# Nanobody recognition of a Salinigranum thioredoxin

The target is a thiol reductase thioredoxin from Salinigranum, a member of a family that reduces disulfides through a pair of cysteines. The site takes in the exposed tryptophan beside that pair and the neighbouring strands and loops.

Target sequence: MSVRLKDFYADWCGPCKQQDAILEDIVAEWGDDLELEKVDVDEKQDVANEYQVRSLPTLVVENEEGVVDRFVGVTQREDIEAALSEASA

Starting nanobody (VHH), 119 residues: EVQLLESGGGLVQPGGSLRLSCAASGRDSSPQIMAWFRQAPGKERELVSEIKSDDPPKYADSVKGRFTISRDNSKNTLYLQMNSLKPEDTAVYYCNAREDTPNVMMFYWGQGTLVTVSS

In silico complex, binder last:
């Protein structure tokens, strides 16, 4: 299955910077198997509302069937990759 | 949970003044960071001014010298004094509160108050 990772962030979000660094490594490793979608909550307010985002950073792992997993706060690589593997199976 | 209620918006002529208020209530009605954002028609929401604990207030370049943010902790109320208003200040102004940890930032929005600067 194709896998999408939504990364909800804002320019005024300090912890989001830590999450960005972790995501860069994951994106580099997964390549074409992963679609990273960066969602600026100030730009795409309707998407943030649809996903009920009330904390940042928030990660949502999706596949063709829907939402597979959701993480609130800086999430380590191991947990993210486990969710990506589950979504791709 | 924090609830935010803005007031003080309205119609004002260019060069005029308005004072916005934001009353905070709820479980933790003294959030670490409070701010004003605004959104003009057809534009993205942008930070106007922010006040954080003991730090000096921050201002967007477009409002420096004209706007003053302040906070009355005894009333749990955030204020924005807007002087020398320009048509480009026309927007819905939103109160924002944030509680920040090293790992996660929780945030709250008010419903907004409309400011129209027009002759």
């Amino acid at each position: 299955m194709s896998v999408r990772l939504k990364d909800f962030y804002a320019d005024w979000c300090g912890p989001c910077k830590q999450q960005d660094a972790i995501l860069e490594d994951i994106v580099a490793e997964w390549g074409d198997d992963l679609e990273l979608e960066k969602v600026d909550v100030d730009e795409k307010q309707d998407v943030a509302n649809e996903y009920q985002v009330r904390s940042l950073p928030t990660l949502v792992v999706e596949n063709e069937e829907g939402v597979v997993d959701r993480f609130v706060g800086v999430t380590q690589r191991e947990d993210i990759e486990a969710a990506l593997s589950e979504a791709s199976a | 949970e924090v609830q935010l209620l803005e007031s003080g918006g309205g119609l004002v002529q260019p060069g005029g003044s308005l004072r916005l208020s934001c009353a905070a209530s709820g479980r933790d009605s003294s959030p670490q960071i409070m701010a004003w954002f605004r959104q003009a028609p057809g534009k993205e929401r942008e930070l106007v001014s922010e006040i954080k604990s003991d730090d000096p207030p921050k201002y967007a370049d477009s409002v420096k010298g004209r706007f003053t943010i302040s906070r009355d902790n005894s009333k749990n109320t955030l204020y924005l004094q807007m002087n020398s208003l320009k048509p480009e200040d026309t927007a819905v102004y939103y109160c924002n509160a944030r509680e920040d940890t090293p790992n996660v930032m929780m945030f709250y929005w008010g419903q907004g108050t409309l400011v129209t600067v027009s002759s």

Numbering runs sequentially along each chain, with no antibody scheme applied. All structures and outcomes here are computed, and none comes from a binding measurement.

At the start, the binder's CDR3 loop forms backbone hydrogen bonds from N103, M105 and F107 to target V74, L56 and R54, respectively. Target W12 meets binder F37, R98, M105, F107 and W109. In the binder's framework, Q39 hydrogen-bonds to target Q45, and R45 forms a salt bridge with target D42.

Each design is made from the working design, the best so far, and compared with it. Replacements always refer to the binder.

## R98→G

Binder R98 lies against target W12. With glycine here, predicted affinity falls sharply, and no reliable binding arrangement emerges. Arginine can cover an aromatic ring with its long chain and flat, charged tip. Glycine probably gives up that cover and loosens the base of CDR3.

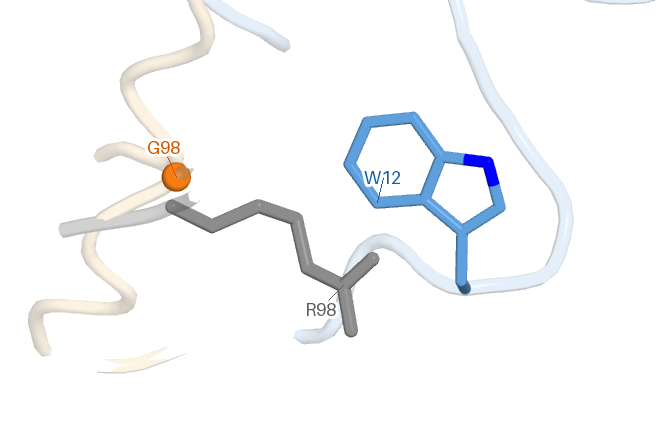
R98→G beside target W12, with the old side chain gray, the new one orange and target residues blue. The close-ups each come from a single predicted structure, whose polar contacts are dashed; the text follows the consensus of the predictions, so the two can differ.

## M106→V

Binder M106 only grazes target R54 and S55. The modelled interface improves with valine, and this becomes the working design. V106 makes equally light contact, but neighbouring M105 now packs against target L56. Valine branches at its first side-chain carbon, the β-carbon, and favors an extended backbone, so it may steady this stretch of CDR3.

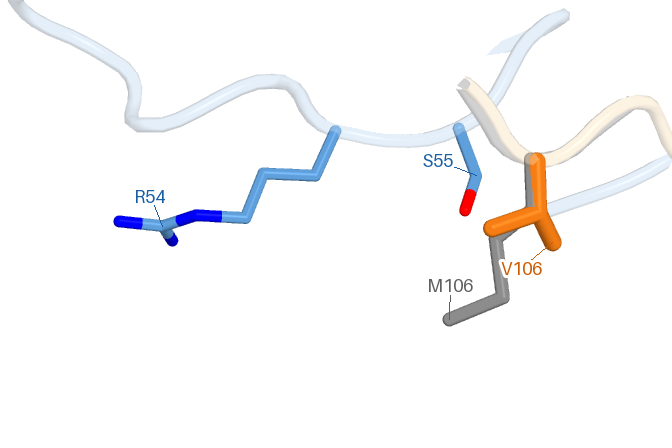
M106→V with target R54 and S55.

## N96→K + P102→N + V104→G

Binder N96 brushes target W12, P102 lightly meets target P15, Q18 and V74, and V104 rests on target G73. The modelled interface deteriorates severely, leaving the nanobody's placement uncertain. Losing proline and gaining glycine could make the loop too flexible, though the added lysine may also contribute.

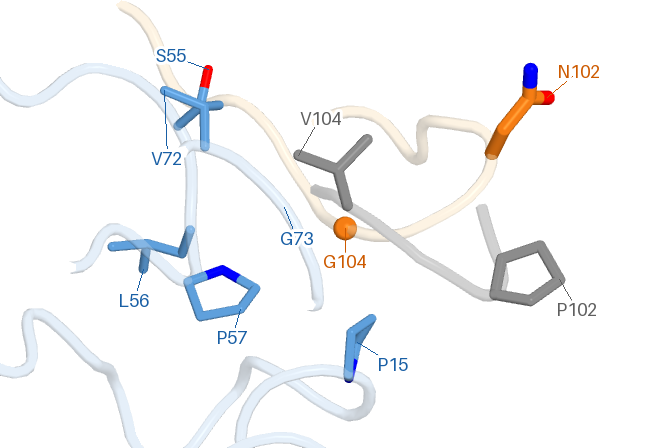
V104→G and P102→N near target P15, S55, L56, V72 and G73.

## R98→K + M105→Q + F107→I

All three original residues touch target W12. Binder M105 also meets target C13 and L56, while F107 lies along target R54 to L56. Predicted affinity falls steeply.

The backbone hydrogen bonds survive, as does contact with target W12 at all three positions. However, Q105 trades packing on target C13 and L56 for P15, I107 loses packing on target R54, and binder W109 leaves the tryptophan. A poorer fit around that ring is plausible, but no single replacement can be blamed.

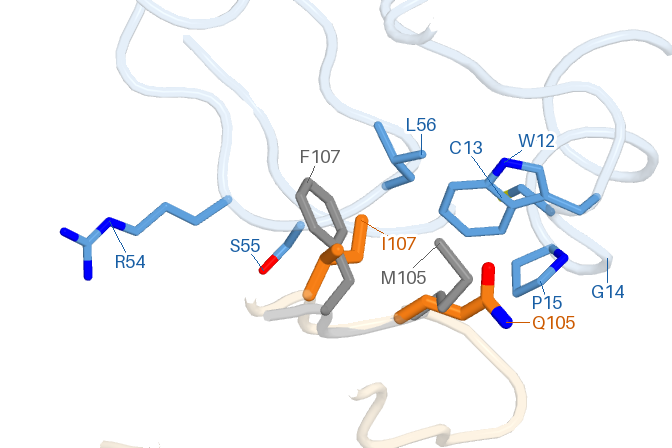
M105→Q and F107→I among target W12, C13, P15, R54, S55 and L56.

## V104→T

Binder V104 sits against target G73. Threonine brings a large fall in predicted affinity, and the complex cannot be modelled with confidence. The two side chains have nearly the same shape, but threonine exchanges a methyl for a hydroxyl. That group may be shielded from water here without finding a hydrogen-bond partner.

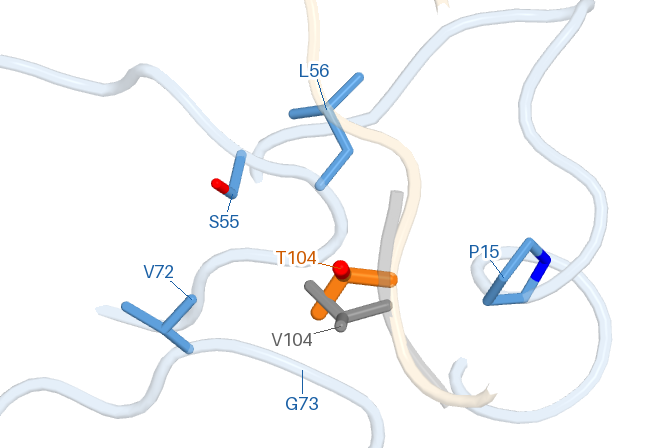
V104→T near target P15, S55, L56, V72 and G73.

## D100→E + T101→N + M105→L

Binder D100 has no lasting target contact, T101 skims target P15, and M105 packs against target W12, C13 and L56. Predicted affinity rises, and all three replacements enter the working design.

E100, one carbon longer than aspartate, hydrogen-bonds to the backbone of target G14 and lies against P15. N101 stays peripheral. L105 keeps the packing on target W12 and C13 and the backbone bond to L56. Glutamate's reach is a possible explanation, although the gain belongs to the group.

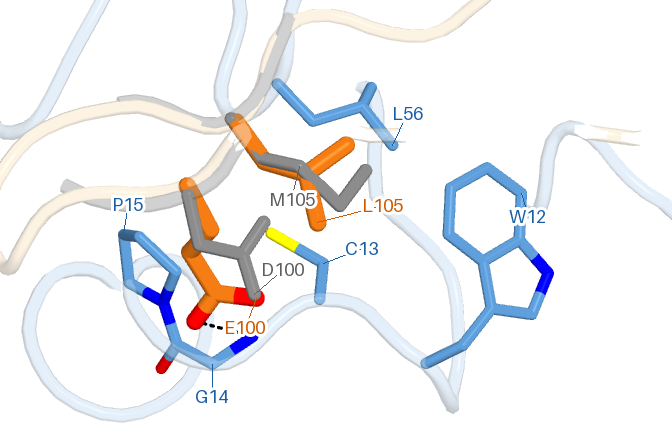
M105→L and D100→E with target W12, C13, G14, P15 and L56.

## R98→H + V104→Y + F107→S

Binder R98 contacts target W12, V104 contacts target G73, and F107 spans target W12 and V53 to L56. The modelled interface deteriorates greatly, with no dependable docking. Histidine and serine probably leave the tryptophan less covered, while tyrosine may crowd the space by target G73.

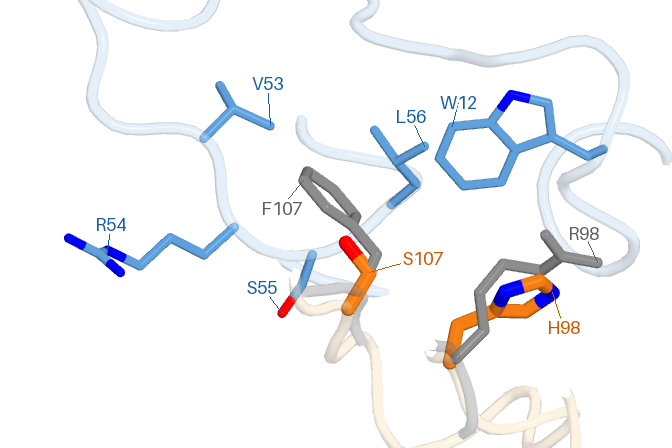
F107→S and R98→H, laid onto the earlier design's pose, with target W12 and V53 to L56.

## L105→V

Binder L105 packs against target W12 and C13, and its backbone bonds to target L56. Predicted affinity is essentially unchanged, so the working design keeps leucine. V105 preserves those contacts and adds target P15, while binder E100 loses its bond to target G14. The position appears to accept aliphatic side chains of somewhat different sizes.

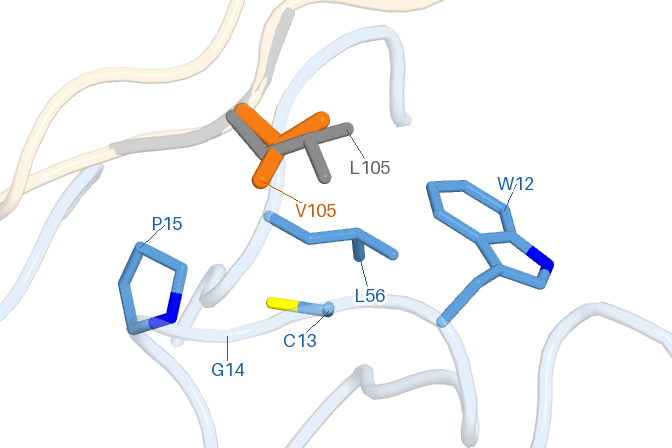
L105→V among target W12, C13, G14, P15 and L56.

## R98→K

This replacement keeps the positive charge of binder R98, which leans on target W12. Predicted affinity falls a long way. K98 still touches the ring, and binder R45 loses a hydrogen bond to the backbone of target V41. Together with the glycine result, this suggests that arginine's flat guanidinium group supplies something that charge and chain length alone cannot.

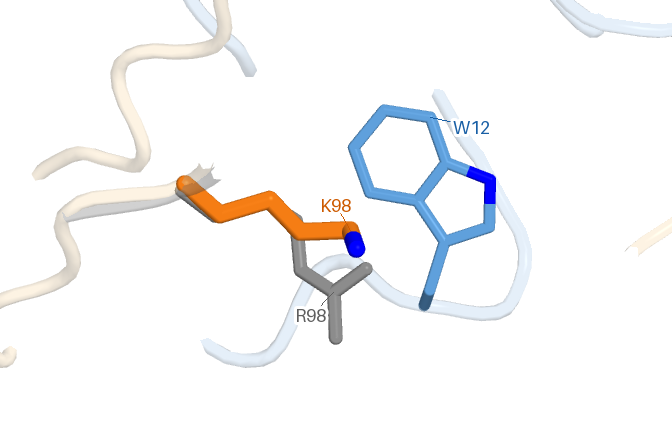
R98→K beside target W12.

## P102→K + L105→F + F107→W

Binder P102 lies lightly by target P15, Q18 and V74. L105 and F107 both meet target W12, with L105 also on C13 and F107 on V53 to L56. The modelled interface deteriorates badly, and no trustworthy pose is found. Larger rings may overfill the space around the tryptophan, or the loop may suffer from losing proline.

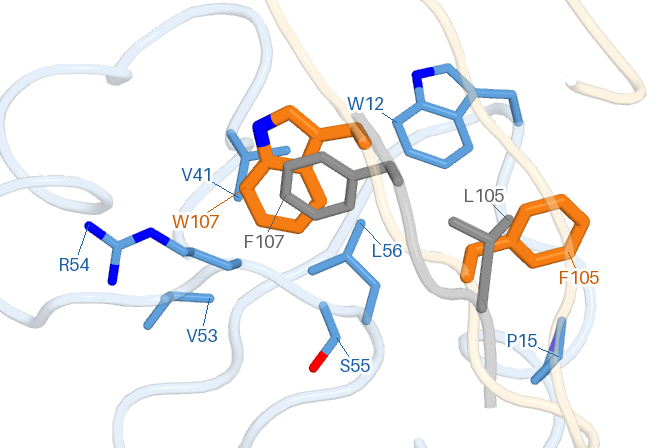
F107→W and L105→F near target W12, P15, V53, R54 and L56.

## N103→Y + V104→I + F107→M

Binder N103 bonds to target V74 through the backbone, V104 touches target G73, and F107 covers target W12 and V53 to L56. The modelled interface improves, making this the working design.

Y103 keeps the backbone bond and adds packing on target V74. I104 extends its contact to target S55 and V72. M107 gives up target S55 but holds the other contacts, including the backbone bond to R54. Broader nonpolar contact on intact backbone pairing probably helps, though the individual contributions are unresolved.

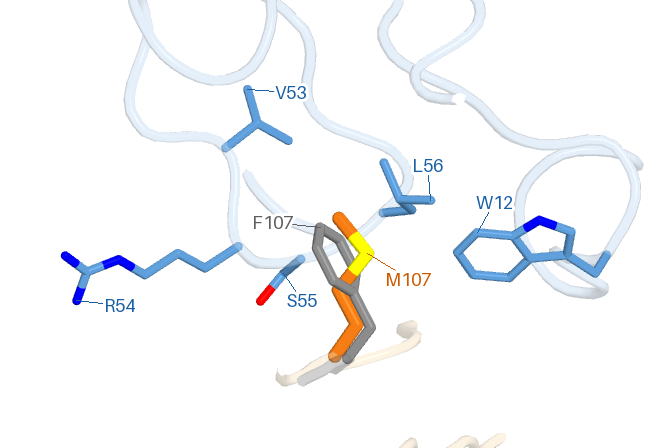
F107→M with target W12, V53, R54, S55 and L56.

## P102→I + I104→F + L105→Y

Binder P102 grazes target P15, Q18 and V74, I104 fits against target S55, V72 and G73, and L105 against target W12 and C13. A steep fall in predicted affinity follows, with no convincing bound arrangement. Adjacent aromatic rings may be too bulky where the backbones approach closely, and proline's restraint is lost as well.

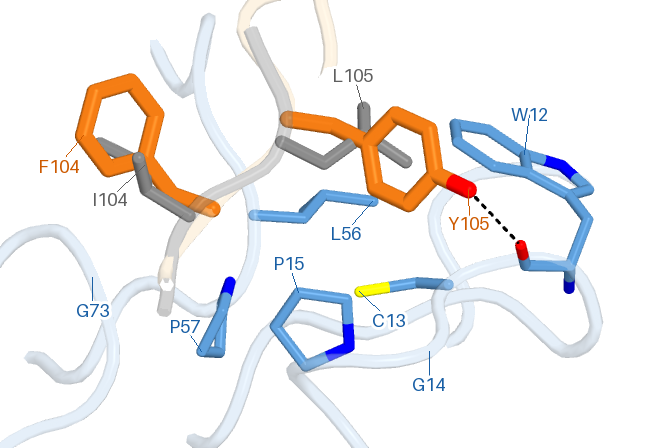
L105→Y and I104→F near target W12, C13, P15, L56 and G73.

## P56→T

Binder P56, in CDR2, makes no consistent contact with the target. Predicted affinity stays about level, and proline is retained. T56 is likewise out of contact, which fits the neutral result. Binder R45 stops packing on target Q45, at no evident cost.

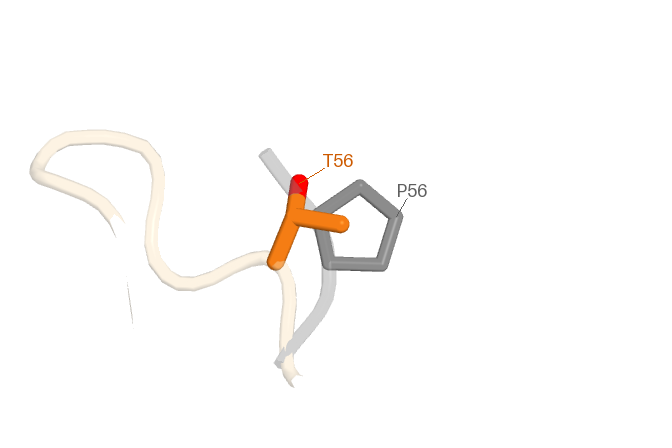
P56→T, with no target residue close enough to be drawn.

## R98→Y + I104→F + L105→Y

Binder R98 and L105 adjoin target W12, L105 also touches target C13, and I104 meets target S55, V72 and G73. The modelled interface deteriorates drastically, and the pose is unresolved. F104 and Y105 now fare poorly with proline at 102 intact, which is consistent with crowding. Yet the loss of R98 could be enough by itself.

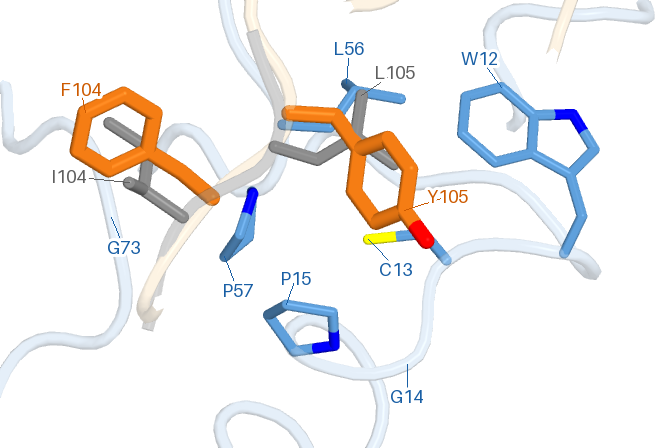
L105→Y and I104→F with target W12, C13, G14, P15, L56 and G73.

## R98→L + Y103→F + I104→A

Binder R98 packs against target W12, Y103 against target V74, and I104 against target S55, V72 and G73. Predicted affinity falls heavily.

L98 and F103 keep their predecessors' contacts, but A104 only brushes target P15, L56 and G73. Binder R45 and E100 lose their bonds to target V41 and G14, and M107 leaves target V53. Arginine's removal and an underfilled position 104 are the likelier causes.

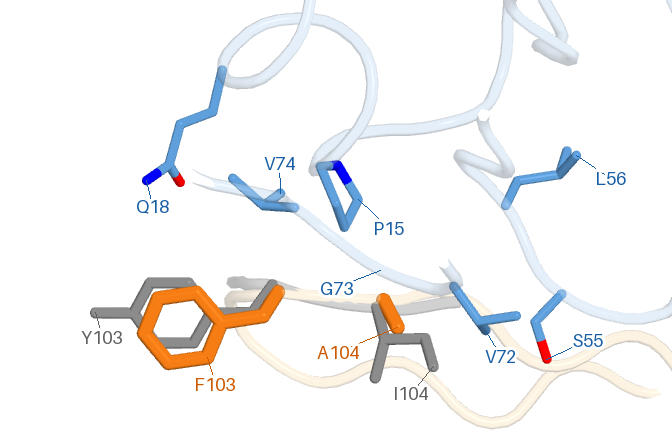
Y103→F and I104→A near target P15, S55, L56, V72, G73 and V74.

## E100→R

Binder E100 hydrogen-bonds to the backbone of target G14 and rests on P15. With arginine, the modelled interface deteriorates markedly. R100 finds no stable partner, and binder M107 loses target V53. A carboxylate can accept a hydrogen bond from a backbone amide, whereas arginine's side chain cannot. Because L105→V loses the same bond without penalty, reversed charge or added bulk probably matters too.

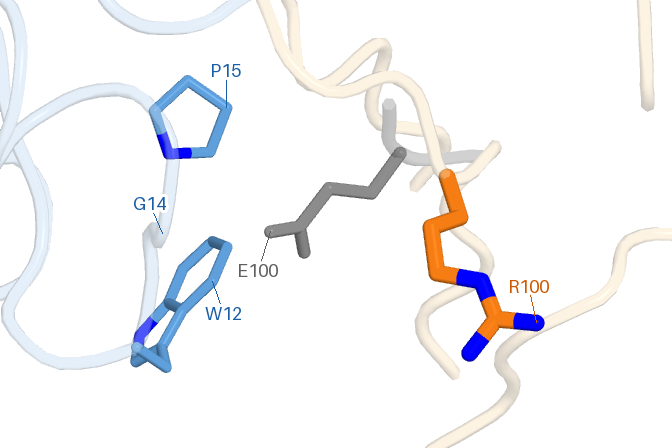
E100→R near target W12, G14 and P15.

## N101→M + L105→M + V106→W

Binder N101 skims target P15, L105 packs against target W12 and C13, and V106 lightly touches target R54 and S55. Predicted affinity falls. Both methionines keep the earlier contacts and W106 packs on target S55, while binder E100 loses its bond to target G14. The contacts do not clearly explain the decline, though giving up valine's backbone preference may play a part.

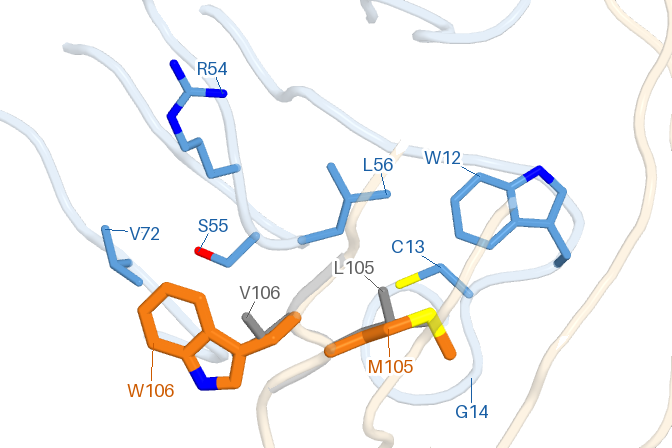
L105→M and V106→W with target W12, C13, R54, S55 and L56.

## P102→M + I104→M + L105→P

Binder P102 sits loosely by target P15, Q18 and V74, and I104 contacts target S55, V72 and G73. L105 meets target W12 and C13 and pairs with the backbone of L56. The modelled interface deteriorates profoundly, yielding no credible pose. Proline has no amide hydrogen and restricts the chain, so at 105 it could disrupt that pairing, whatever the methionines contribute.

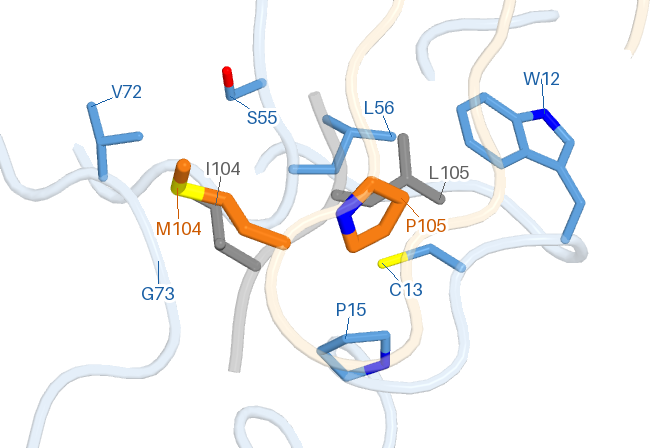
L105→P and I104→M near target W12, C13, S55, L56, V72 and G73.

## N101→D + I104→K + L105→M

Binder N101 borders target P15, I104 lies against target S55, V72 and G73, and L105 against target W12 and C13. The result is a fall in predicted affinity.

D101 and M105 keep the previous contacts, K104 makes only glancing ones, and binder E100 loses its bond to target G14. Looser packing at 104 is a plausible cause. The fall is milder than with V104→T, perhaps because lysine's long chain can carry its polar end toward water.

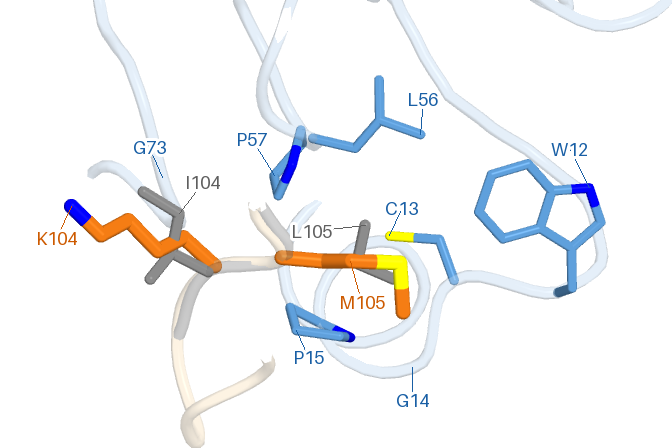
L105→M and I104→K with target W12, C13, P15, L56, P57 and G73.

## The final design

The best design overall carries D100→E + T101→N + N103→Y + V104→I + M105→L + M106→V + F107→M, all in CDR3. Its predicted affinity rises far above that of the start, and its interface is modelled with confidence.

Final sequence: EVQLLESGGGLVQPGGSLRLSCAASGRDSSPQIMAWFRQAPGKERELVSEIKSDDPPKYADSVKGRFTISRDNSKNTLYLQMNSLKPEDTAVYYCNAREENPYILVMYWGQGTLVTVSS

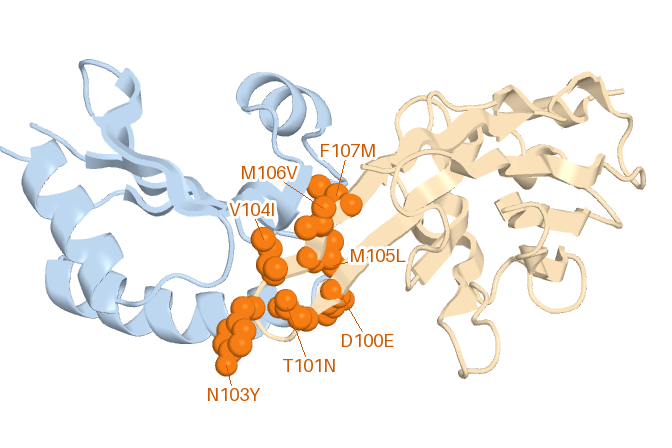
The final complex, with the target pale blue, the binder pale orange and side chains that differ from the start as orange spheres.

## What this target wants from a binder

The predictions favor a CDR3 whose backbone pairs with target V74, L56 and R54 from positions 103, 105 and 107, while binder F37, R98, L105, M107 and W109 surround target W12. Binder Q39 and R45 add polar contacts with target Q45, V41 and D42. These framework residues are never varied, so their importance is untested.

The clearest predicted preferences are arginine at binder position 98 and glutamate over arginine at 100, beside target G14 and P15. Position 104 does best with a nonpolar, β-branched side chain, valine or isoleucine. Leucine and valine serve about equally at 105, and valine is preferred to methionine at 106. Tyrosine at 103 and methionine at 107 are favored as part of a group with I104.

The predictions argue against even the conservative replacements R98→K and V104→T. On evidence from combined replacements only, they also discourage removing binder P102, placing aromatic rings at 104 or 105, and putting proline into the paired backbone at 105.